The target was bacterial dihydrofolate reductase.

Target sequence: MNITLIAAASENSVIGRKGAIPWKLPEDFRHFHVVTTGKPIIMGRKTHESIGRVLPGRRNIVVTRQDMEIDGCEVVHSIEEAIALLERDGVEEACVIGGGEIYAQALPFATHIDLTRVHMDVPNGDAFFPAFSGTEWREVSRQRHEADEEHAVPFTFLLYEKK

Starting nanobody, numbered sequentially along the chain: QWQLVESGGGLVQAGGSLRLSCTASGFSSRINLMGWYRQTAGNEREWVAFILDDGEAHYADSVKGRFTISRDNAKNTVYLQMNSLKPEDTAVYYCAALDEENLFTEHWGQGTPVTVSS

The two are predicted to dock like this:
Amino acid sequence: MNITLIAAASENSVIGRKGAIPWKLPEDFRHFHVVTTGKPIIMGRKTHESIGRVLPGRRNIVVTRQDMEIDGCEVVHSIEEAIALLERDGVEEACVIGGGEIYAQALPFATHIDLTRVHMDVPNGDAFFPAFSGTEWREVSRQRHEADEEHAVPFTFLLYEKK
Amino acid sequence: QWQLVESGGGLVQAGGSLRLSCTASGFSSRINLMGWYRQTAGNEREWVAFILDDGEAHYADSVKGRFTISRDNAKNTVYLQMNSLKPEDTAVYYCAALDEENLFTEHWGQGTPVTVSS
Repeated sequence: MNITLIAAASENSVIGRKGAIPWKLPEDFRHFHVVTTGKPIIMGRKTHESIGRVLPGRRNIVVTRQDMEIDGCEVVHSIEEAIALLERDGVEEACVIGGGEIYAQALPFATHIDLTRVHMDVPNGDAFFPAFSGTEWREVSRQRHEADEEHAVPFTFLLYEKK
Repeated sequence: QWQLVESGGGLVQAGGSLRLSCTASGFSSRINLMGWYRQTAGNEREWVAFILDDGEAHYADSVKGRFTISRDNAKNTVYLQMNSLKPEDTAVYYCAALDEENLFTEHWGQGTPVTVSS
């Protein structure tokens, strides 16, 4: 099963500050929908709460240590449990959509990293994308998008494959 | 206020064809993504296809090779050509447009019923 971590992170690896995304990039949302639609998505409880709803057209899998039910979602207690569930169902591709703790826990199992590098520094971030090694990961695609009328900062779509 | 209006649903025999259309109006920003979902009784909405403003199309595996999505950007209209229809394609078909100004918000039409008889 291919497991893709999909994220947008600043130059200093910030993915969140005070429970919010610190930028607005419509093209990154378009990219997110292209990559994730039709595939199961795996997220932490805080990410689900931040989104505020079940994303249509894909299985929504929420990882939490709490014993709880979330309407419209499949709740599991670890990344390993999420992977086992999907492999049992014959799933070929899944996406991990956050947050920082879930990315870190999923990184050992990931086959791909689909990273939007947002070309700005974000001070006082409180959620981060985990460091990953160039000795373990190969950049296989790069597409830069310049700032424009709808994008206050430039950003680059980067695709990495596990070596 | 966004308004999406579907048309083209109806009753058709298995192996037949239908063409759905959906026109969006009342929006304040460019529509980058439009698509189709479907829903059978007692189930969640299932993604069928979407198309980007540059014409790049994506399809669910269940409809690849049978359905074709297209769009007319000047009219803000998306079309779904459905060929080789099967009884399993019976559903209410919903048009959707992505609202990129409000995170993860899709705007939906009222739905158009499609019935495929054996």

All structures and mutational effects were predicted by computation, and none was measured in the laboratory.

The mutation E100Y, in the binder's CDR3, was expected to enhance affinity and was retained. Glu100 had rested against target Pro26. Tyr100 kept that contact, reached target Glu150 and formed a hydrogen bond with target Glu27. A neutral ring with a hydroxyl group probably suited these acidic neighbors better than a carboxylate did.

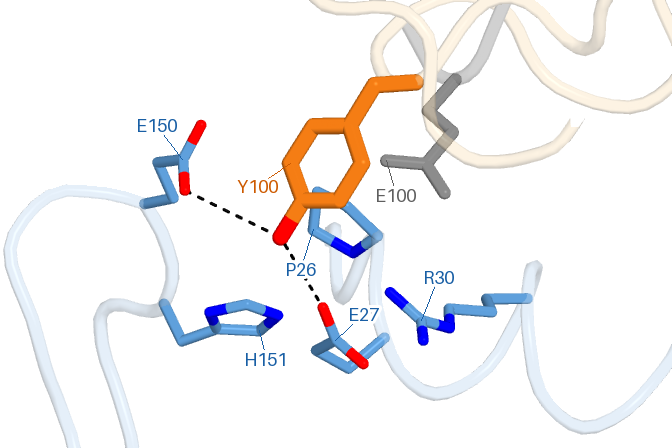
E100Y, with the old side chain in gray, the new one in orange, and target Pro26, Glu27, Arg30, Glu150 and His151 in blue. The close-ups each come from a single predicted structure, whose polar contacts are dashed; the text counts only contacts that most of the models share.

L52E, in CDR2, ranked far lower than the best design so far and was discarded. Leu52 had lain against target Arg30 and Val34. The variant could not be placed reliably on the target, so loss of this nonpolar packing was only a possible explanation.

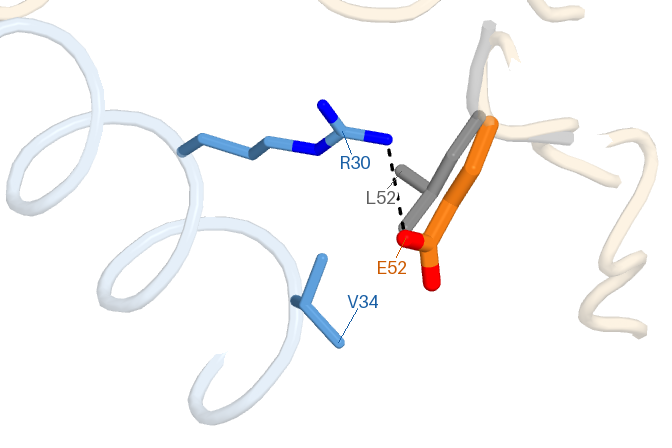
L52E, shown with target Arg30 and Val34.

In CDR1, N32L came out ahead in the prediction and was carried forward with E100Y. Asn32 had packed against target Arg30, whereas Leu32 only grazed it. The contacts therefore did not account for the gain.

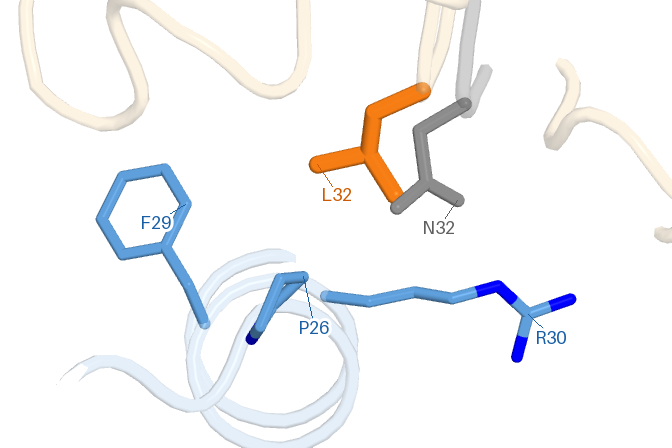
N32L, shown with target Pro26, Phe29 and Arg30.

The calculation favored the CDR3 mutation L98T, which joined the best design so far. Leu98 had contacted target His33, while the smaller, more polar Thr98 met target Phe29. A salt bridge between binder Glu106 and target Arg58 was lost. The shorter side chain may have fitted more easily against the target helix carrying Phe29 and His33.

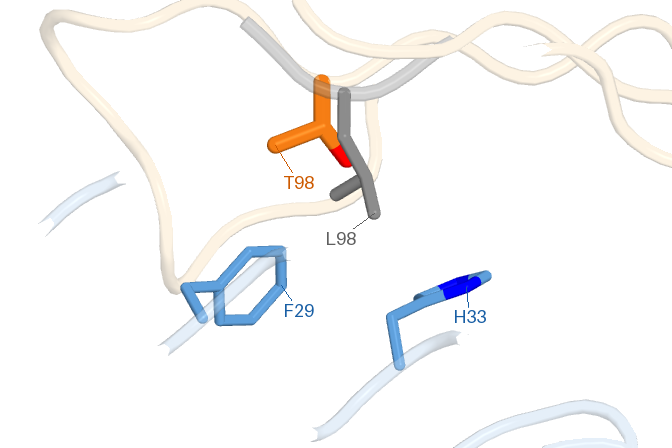
L98T, with Phe29 and His33 of the target.

L52Y, in CDR2, was expected to reduce affinity and was not kept. In the best design so far, Leu52 packed only against target Arg30. Tyr52 preserved this contact, touched target Val34 and hydrogen-bonded to target His33. However, binder Asp53 lost its salt bridge to target Arg30, and binder Leu32 and Leu103 lost their respective contacts with target Arg30 and Lys24. Accommodating the larger ring may have cost more than its new interactions supplied.

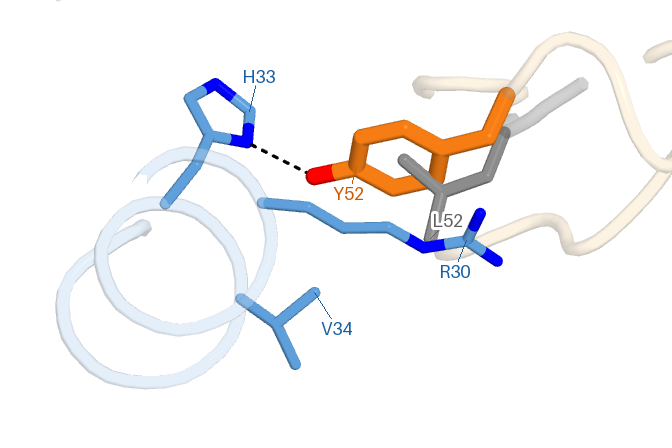
L52Y, with target Arg30, His33 and Val34.

At the same position, L52Q came out far behind in the prediction, and leucine was retained. Gln52 still lay against target Arg30, and binder Phe104 gained contact with target Phe32, but the binder's own Arg30 now sat close to Arg30 of the target. Repulsion between these arginines may have contributed, as may the cost of shielding a polar amide from water.

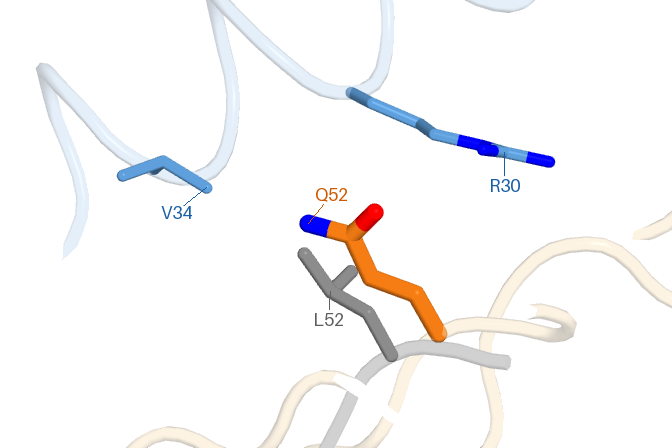
L52Q, with target Arg30 and Val34.

L52E, now introduced into the design carrying N32L, L98T and E100Y, was strongly disfavored by the calculation and was dropped. Glu52 maintained the packing against target Arg30 and added a salt bridge to it. Binder Phe104 also gained contact with target Phe32, and binder Glu106 formed a hydrogen bond with target His33. These gains did not explain the result, although the ion pair may have failed to repay the cost of stripping water from a carboxylate.

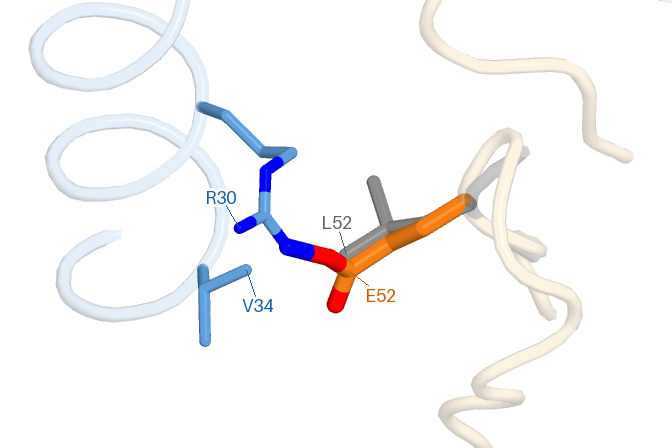
L52E in the triple-mutant background, with target Arg30 and Val34.

The CDR3 variant E101Y ranked much lower than the best design so far and was set aside. Glu101 had made only marginal contact with target Lys24, while Tyr101 packed against target Pro26 and hydrogen-bonded to target Glu150. Binder Trp47 and Phe104 gained contacts, but binder Phe50, His58 and Leu103 lost theirs with target His33, Val34 and Lys24, respectively. This rearrangement, or the removal of a negative charge near the lysine, may have outweighed the new interactions.

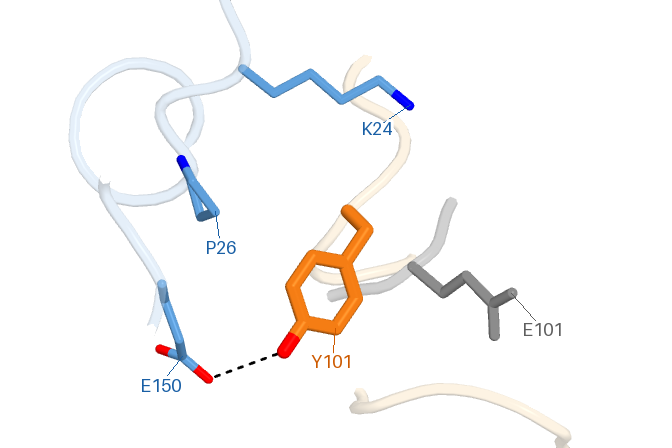
E101Y, shown with target Lys24, Pro26 and Glu150.

E101W was expected to reduce affinity sharply, so Glu101 stayed. The model gave no dependable binding geometry for this variant. Together with the tyrosine result, the outcome suggested that an acidic side chain near target Lys24 was preferable to a bulky aromatic one.

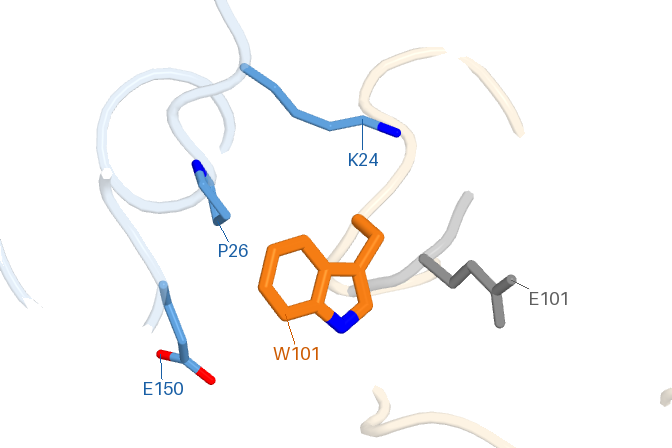
E101W, shown with target Lys24, Pro26 and Glu150.

The CDR1 mutation L33G fell far behind in the prediction and was not adopted. Binder Leu33 had packed against target His33, and the placement of the glycine variant was uncertain. Removing the side chain would eliminate that packing and might also loosen the loop.

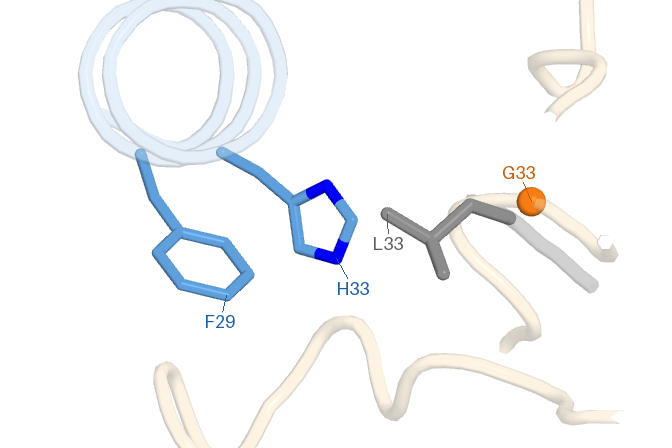
L33G, with Phe29 and His33 of the target.

E106W, in CDR3, ranked higher and became part of the best design so far. Glu106 had formed a salt bridge with target Arg53 and touched target Pro56. Trp106 gave up the salt bridge but spread across target His33, Leu55 and Pro56. Binder Leu32 and Thr98 gained contact with target His33, as did binder Tyr37 with target Gly57. Meanwhile, binder Thr98, Tyr100 and Leu103 parted from target Phe29, Glu150 and Lys24, respectively. Covering a largely nonpolar patch with the indole ring was probably worth more than the lost ion pair.

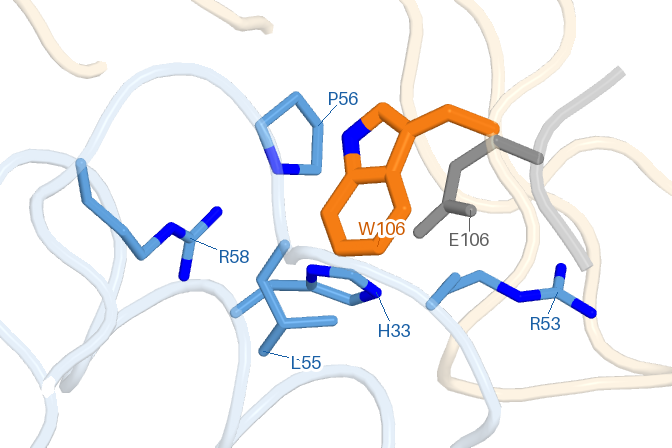
E106W, with target His33, Arg53, Leu55, Pro56 and Arg58.

The calculation heavily disfavored the nearby mutation F104I, which was discarded. Phe104 had nestled against target Phe32, Ile51 and Leu55, with its backbone hydrogen-bonded to target Arg53. Ile104 kept that bond and the Ile51 contact and reached target Phe29, but no longer met Phe32 or Leu55. Binder Leu32 and Thr98 also lost packing, although binder Glu56 gained a salt bridge to target Arg30. The smaller, branched side chain apparently could not fill this hydrophobic site as the ring had.

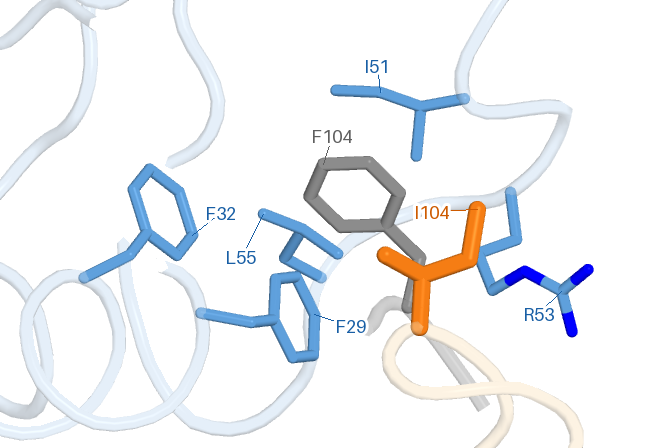
F104I, with target Phe29, Phe32, Ile51, Arg53 and Leu55.

In CDR2, H58M ranked far below the best design so far and was not retained. His58 had rested against target Val34. No reliable arrangement of the complex emerged with methionine, leaving the cause unresolved.

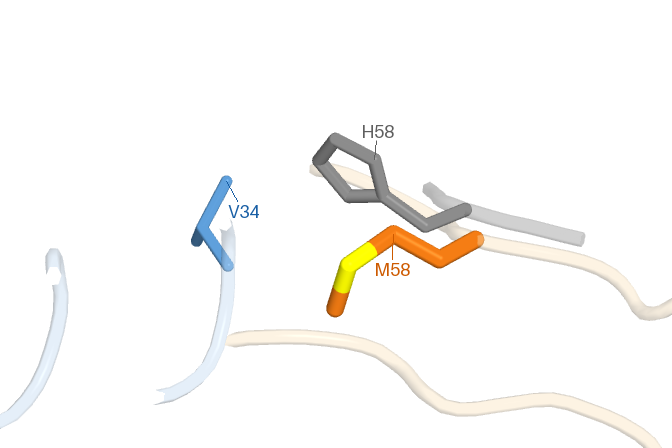
H58M, shown with target Val34.

The CDR3 variant D99T came out behind in the prediction and was dropped. Asp99 had only brushed target Phe29, and Thr99 made no consistent contact with the target. The salt bridge between binder Glu101 and target Lys24 disappeared, suggesting that Asp99 acted indirectly by helping to position the loop.

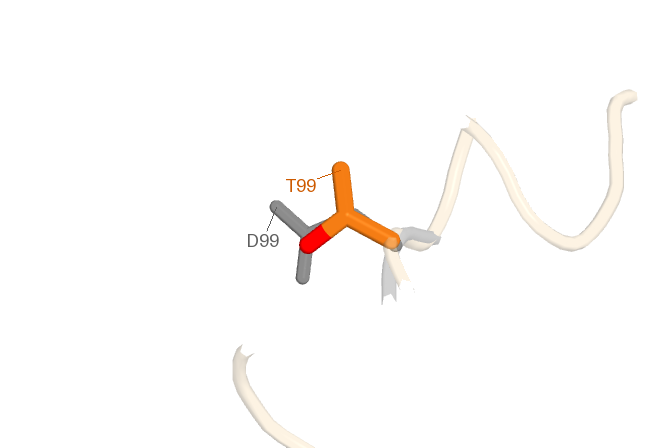
D99T, with no target residue near enough to be drawn.

L52D, in CDR2, was expected to reduce affinity greatly and was rejected. Asp52 replaced leucine's packing against target Arg30 with a salt bridge and contacted target His33. The binder's framework contacts also shifted: Tyr37 lost target Pro56 and Gly57, Trp47 moved onto those residues from target Thr37, and Glu44 approached the like-charged target Asp71. As with glutamate and glutamine, a polar group seemed a poor substitute for leucine.

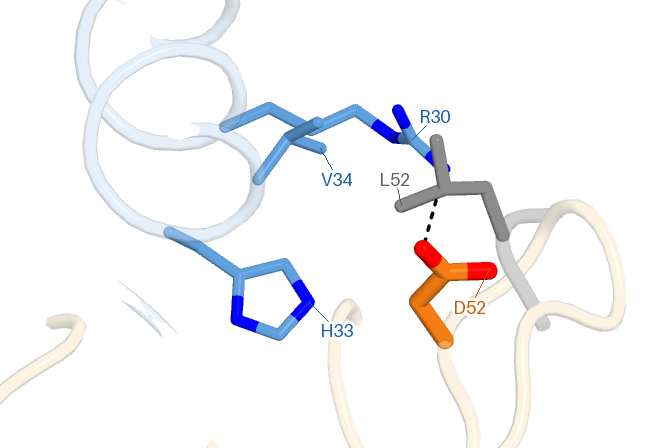
L52D, with target Arg30, His33 and Val34.

The best design overall combined N32L, L98T, E100Y and E106W. It ranked far higher than the starting nanobody, and its interface was predicted with confidence.

Final sequence: QWQLVESGGGLVQAGGSLRLSCTASGFSSRILLMGWYRQTAGNEREWVAFILDDGEAHYADSVKGRFTISRDNAKNTVYLQMNSLKPEDTAVYYCAATDYENLFTWHWGQGTPVTVSS

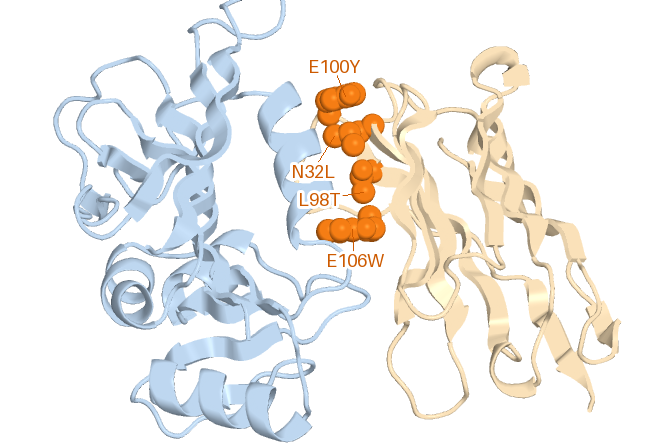
The whole final complex, with the target in pale blue, the binder in pale orange and the side chains changed by N32L, L98T, E100Y and E106W as orange spheres.

Overall, the predictions favored a binder with aromatic side chains at three CDR3 positions. Phe104 covered target Phe32, Ile51 and Leu55, and Trp106 covered target His33, Leu55 and Pro56. Tyr100 lay against target Pro26 and Arg30, hydrogen-bonding to the latter in the final model. Along the target helix from Phe29 to Val34, the preferred binder residues were leucines at positions 32, 33 and 52, a compact threonine at 98 and histidine at 58.

Binder Tyr37, Trp47, Phe50, Leu103 and Trp108 supplied further packing, and binder Asp53 and Asp54 paired with target Arg30, although none of these was varied. The calculations also favored keeping the acidic Glu101, which paired with target Lys24, and the nearby Asp99. They disfavored polar, acidic or bulkier replacements for Leu52, aromatic rings at 101, and the smaller side chains tried at 33 and 104. An added salt bridge or hydrogen bond was not in itself enough to improve predicted affinity.